# A nanobody against an actinomycete N-acetyltransferase

An arginine stands out from a helix of this Actinomycetota N-acetyltransferase, offering a binder both a charged tip and a long, greasy stem. A script made swaps in a nanobody facing this site, always building on the best design so far. All structures and binding effects described here came from computation, not experiment.

Target: MDVKVTDVPGNKRYEARGDGGETAGFAEYRTTTDGLVVFTHTEVDPSYKGQGVGGRLVQGALDDVRAHGMRVLPVCSFVRKWIERHPDYADLVYRVEESRVTD

Starting nanobody: QVQLVESGGGLVQAGGSLRLSCAASGSTSGVEVYGWYRQAPGKQRELVAVIIHRRIAFYADSVEGRSTISSDNAKNTVYLQLSSLKPEDTAVYYCNALRITRGGGPRYYDYWGQGTQVTVSS

Structure prediction before any mutation:
């Protein structure tokens, strides 16, 4: 199942669209003026579950964020868990000054 | 460890207002996002509002224009002001804190309060 991941700023989300143009899933976001994309909620249509749509959606969204020189704050647990499994994307996560927290 | 205690819930008439409070204690220095979520009976928990670095606020569409999230850094407390309340706002409201540590790469810790009931009568 191929889906195309597209930024839809009018809806404040990335959308994954199937072959017929239907929305298979989306990742909602808000942006700050400082170039931070805050992912707040992710859904995959139940009829597309088990087809890897969620992973392709997150990867496509994060690739676009990187291409625009922006950073990510994953409030959404789906995006957070995906990044944990794909450490090559950890550099996109919004950086704060070094924390003294050891855990 | 972050401890969160919600207060300010109760019974209110439709059209009324409430202010919910979330007192945070413990290792709060790494908390970057505070949020309010709600769960109505038989429904999944949903985001209501978040505040990032105690400064930048975002709202769910269902409450935009009639809610305000804010913080008082001196009291280590986050507030959710709800106005123009409707019966569909009836839910248990939960405070959430997202703490991020950066030592060997980002690690994420969610902390939740026990919730405060809001009931809106028609």

Numbering is sequential along each chain, with no antibody scheme. That arginine, target R80, began in a salt bridge with the nanobody's D110 and against its L98 and Y108. Below, residues belong to the nanobody unless assigned to the target.

## CDR3 and the target's helical face

Predicted binding improved after E32Q, G103R and Y108F. F108 kept the tyrosine's contacts with target P74 and R80, added target E84 and V93, and hydrogen-bonded to that glutamate through its backbone. In CDR1, Q32 lay against target R95 and bonded to the backbone of target V96, while R103 made no steady contact. No swap could be credited alone, and all three were carried forward.

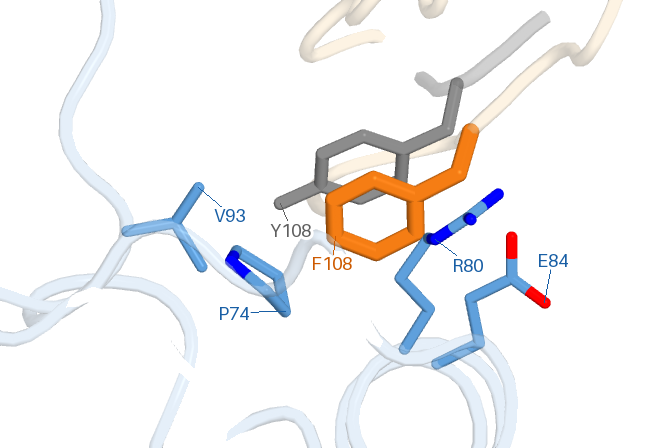
Y108F beside target P74, R80, E84 and V93, with the old side chain gray, the new one orange and target residues blue. Here and below, any dashes link polar atoms that lie close in one sampled model; the text goes by what most predictions agree on, which may be fewer bonds.

With S29G, I100L and F108D in place, modelled binding was weaker than for the best design so far. The pose shifted, L100 lost isoleucine's hold on target R95, and D108 only grazed target E84. Replacing a ring with a short acid beside a glutamate plausibly contributed. Position 29 stayed peripheral.

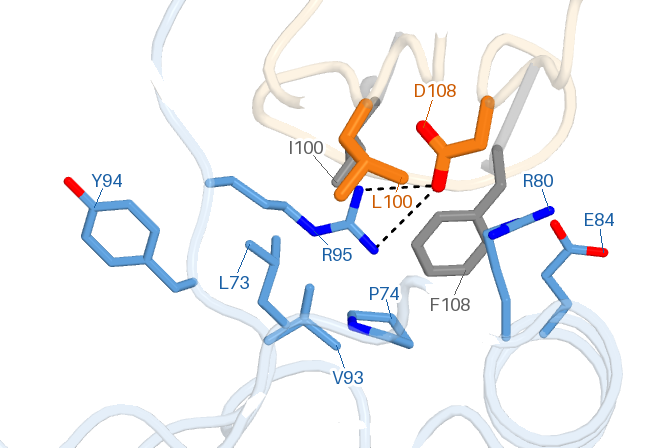
I100L and F108D with target L73, P74, R80, E84 and V93 to R95.

The R102W mutant was predicted to bind better, and became the best design so far. Arginine had bonded to the backbone of target V93, but also put a positive charge near target R95. Tryptophan rested against target V93, Y94 and R95, probably gaining by exchanging repulsion for a broad, uncharged surface.

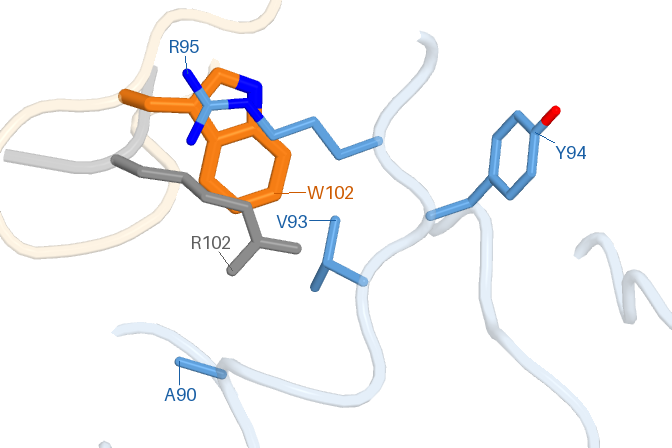
R102W with target A90, V93, Y94 and R95.

Computed binding was essentially unchanged after P106L, which was not kept. Leucine covered target A90 and V93 as proline had, suggesting that either modest nonpolar side chain suited this patch.

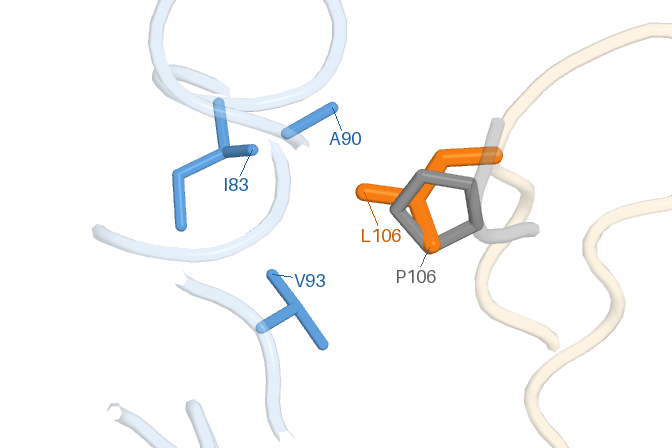
P106L with target I83, A90 and V93.

## CDR2 and the target's strands

With F58L, expected binding was about the same, so F58 stayed. Both residues touched target R30 and V38, so this nonpolar contact apparently did not require an aromatic ring.

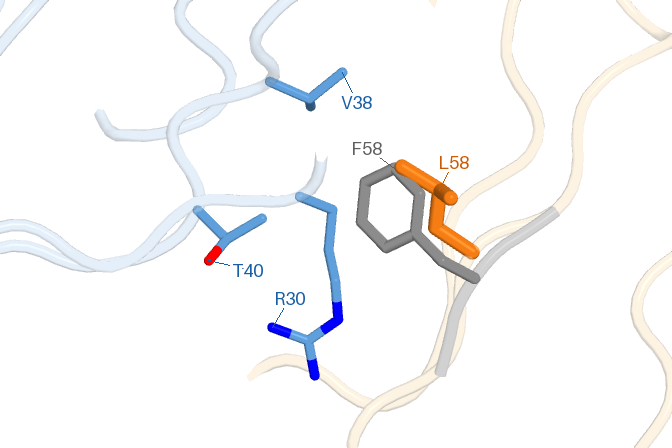
F58L with target R30, V38 and T40.

## CDR1, CDR3 and the target's nonpolar patches

The mutant carrying V33T, I100S and F108Y was impaired in predicted binding. T33 kept target L73 but lost target V75, Y108 lost target V93, and S100 gave up a faint contact with target L73. Each swap added a hydroxyl near nonpolar surface, a possible shared cost that new contacts from Q32 did not offset.

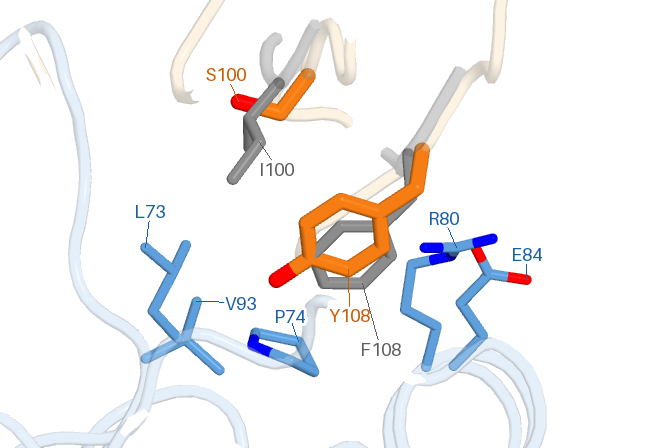
F108Y and I100S with target L73, P74, R80, E84 and V93.

Modelled binding fell after I56L, W102R and R103G. L56 still met target T32, and position 103 stayed out of steady contact. R102, however, only brushed the loop that tryptophan had covered, making it the likeliest cause, in line with the earlier single swap.

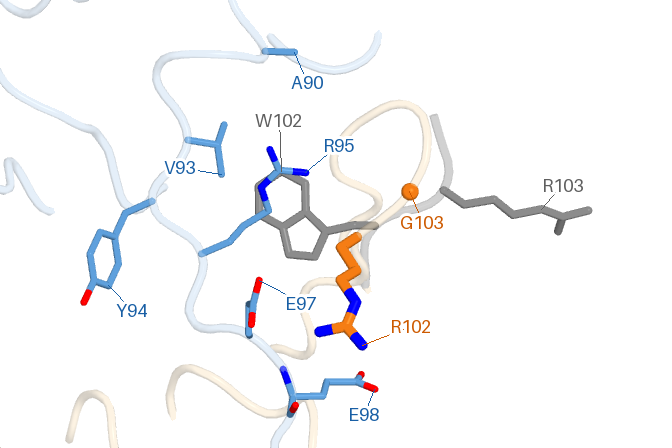
W102R and R103G with target A90, V93 to R95, E97 and E98.

With L98F, P106M and F108W, predicted binding was far weaker. All three kept their target partners, and W108 even added target I83 and a hydrogen bond to target E84, though I56 left target T32. These contacts did not explain so large a fall. Three larger side chains may have crowded the interface.

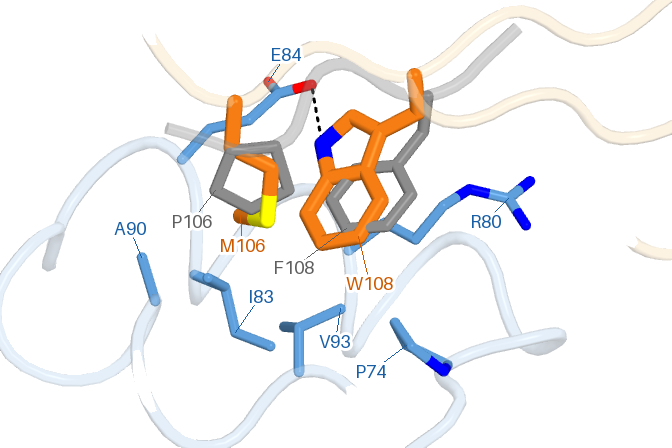
F108W and P106M with target P74, R80, I83, E84, A90 and V93.

The V33L, R55Q and Y59W mutant was computed to bind less well. L33 only skimmed target L73 and V75, and I52 lost target V38. Q55 dropped arginine's faint contact with target D34. W59 preserved the hydrogen bond to target R30, which came from the nanobody's backbone.

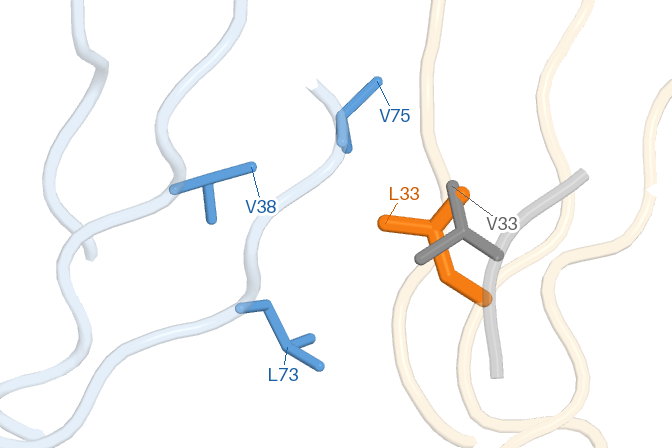
V33L with target V38, L73 and V75.

Predicted binding dropped sharply after P106Y. Tyrosine still touched target A90 and V93, so the contacts offered no explanation. Since leucine had been tolerated, the large, hydroxyl-bearing ring was a likelier problem than the loss of proline.

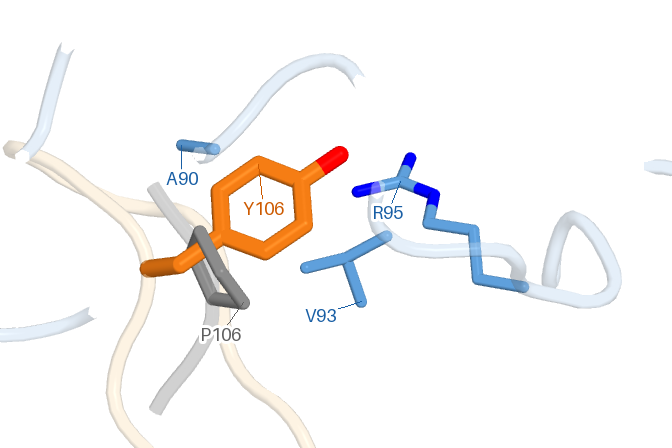
P106Y with target A90, V93 and R95.

With S29Q, modelled binding stayed about level, and the swap was not adopted. Neither serine nor glutamine engaged the target steadily from this CDR1 position.

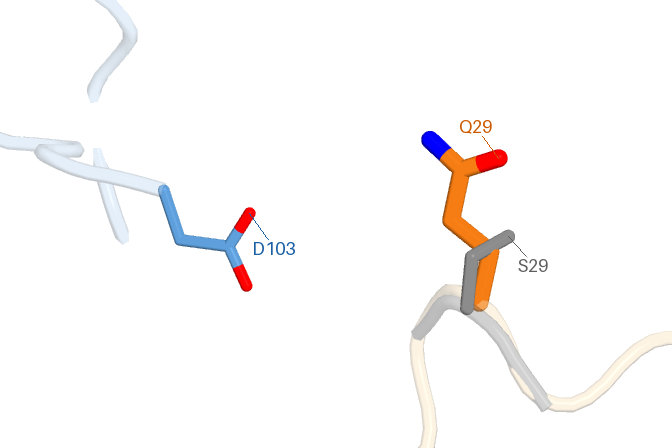
S29Q with target D103.

The F108I mutant was impaired in expected binding. Isoleucine retained target P74 and R80 but lost target E84 and V93. Nearby, L98 moved from target R80 to target V75, which V33 relinquished. Being hydrophobic was apparently not enough without the ring's reach.

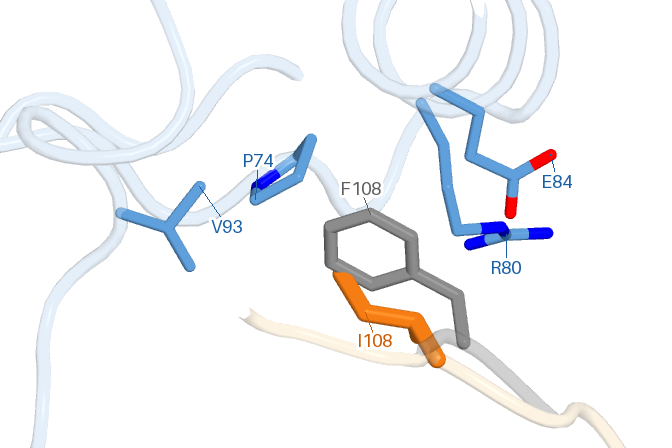
F108I with target P74, R80, E84 and V93.

Computed binding declined after V33L alone. Leucine kept target L73 but lost target V75, while L47, I52 and H53 lost target T40, V38 and Y94, respectively. The longer side chain probably disturbed how the neighbouring surface sat, which could also account for the earlier mutant containing it.

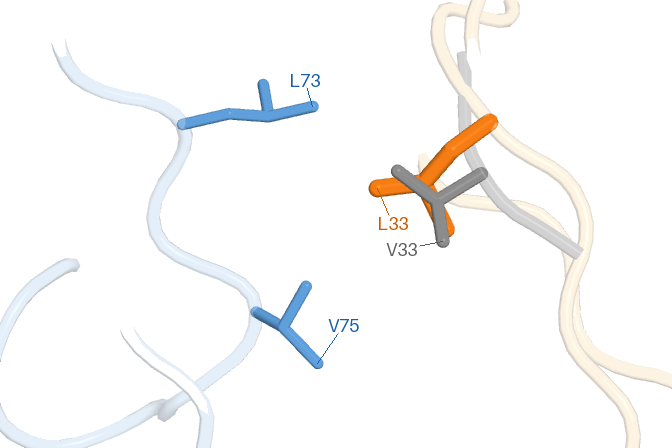
V33L with target L73 and V75.

With Q32E, W102R and P106L, predicted binding was weaker. Position 32 touched the target only lightly either way, L106 kept proline's partners, and V33 lost target V75. R102 bonded to the backbone of target Y94 but again sat close to target R95, making like-charge repulsion a reasonable suspect.

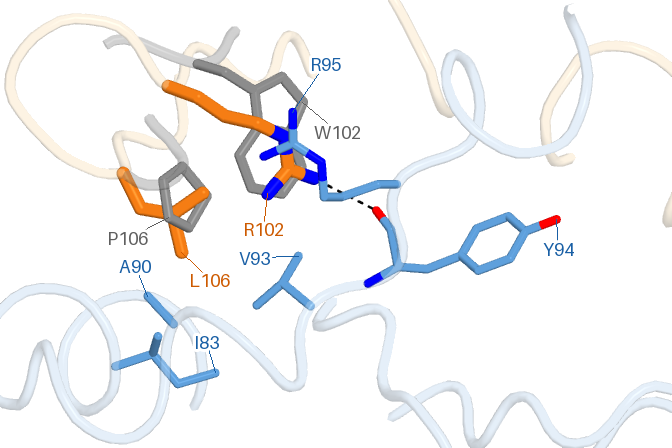
W102R and P106L with target I83, A90 and V93 to R95.

## CDR2 and the target's loop around D34

The R54I mutant was about unchanged in modelled binding and was set aside. Neither side chain made a steady contact, so the added hydrophobic surface had no evident partner.

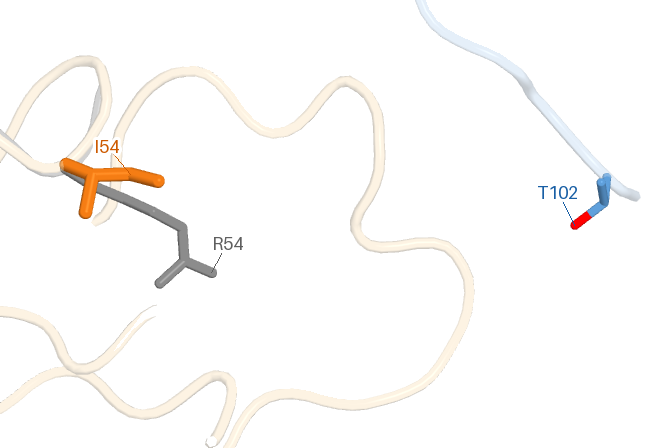
R54I with target T102.

Predicted binding rose after I56Q, giving a new best design so far. Glutamine kept isoleucine's contact with target T32 and added a hydrogen bond to the backbone of target T33, which a hydrocarbon side chain cannot make. Neighbouring R55 settled against target T32 and formed a salt bridge with target D34. These polar gains apparently outweighed H53 losing target Y94 and V96, and F58 losing target V38.

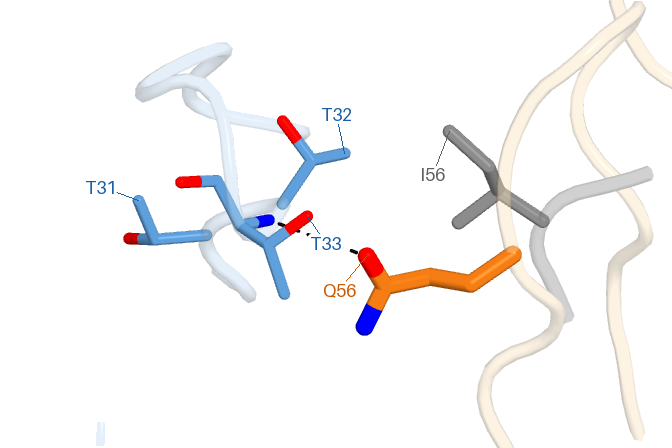
I56Q with target T31, T32 and T33.

With V33Y, R55H and F108Y, computed binding was far weaker. H55 hydrogen-bonded to target D34 and Y94, but lacked arginine's salt bridge and its contacts with target T32 and L36. Y33 lost target L73, Y108 lost target V93, and the bonds from Q56 to target T33 and from Y59 to target R30 disappeared. The damage was too widespread to assign to one swap.

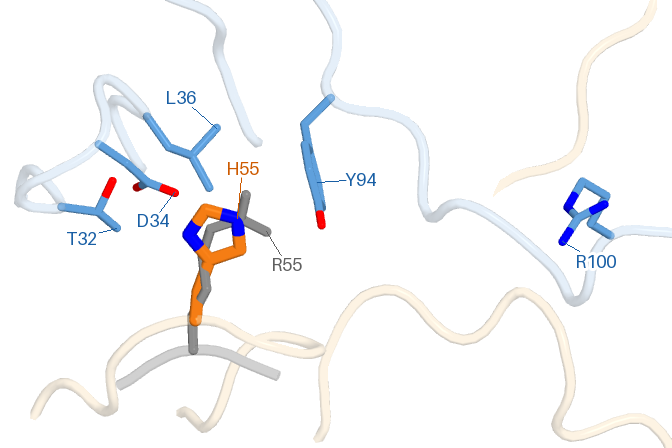
R55H with target T32, D34, L36, Y94 and R100.

## The whole interface

The best design overall carried E32Q, I56Q, R102W, G103R and Y108F. Its modelled interface was confident, and it was predicted to bind far better than the start.

Final nanobody: QVQLVESGGGLVQAGGSLRLSCAASGSTSGVQVYGWYRQAPGKQRELVAVIIHRRQAFYADSVEGRSTISSDNAKNTVYLQLSSLKPEDTAVYYCNALRITWRGGPRFYDYWGQGTQVTVSS

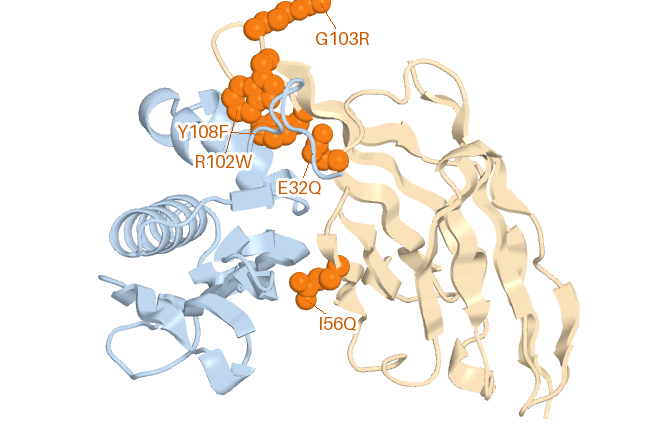
The final complex, with the target pale blue, the nanobody pale orange and side chains that differ from the start as orange spheres.

The predictions favored nonpolar side chains of the right size: phenylalanine at 108 across target P74, R80, E84 and V93, tryptophan at 102 against target V93 and R95, and valine at 33 against target L73 and V75. Proline or leucine served at 106, and phenylalanine or leucine at 58, while positions 29 and 54 seemed to matter little.

In CDR2 they favored a hydrogen-bonding glutamine at 56, with R55 reaching target D34. Salt bridges from D61 to target K12 and R30, and from D110 to target R80, completed the modelled interface, though neither acid was varied.

The predictions argued against arginine at 102, tyrosine at 106, leucine at 33 and isoleucine at 108. Polar or bulkier replacements at 33 and 108 also fared poorly, but were tried only alongside other swaps.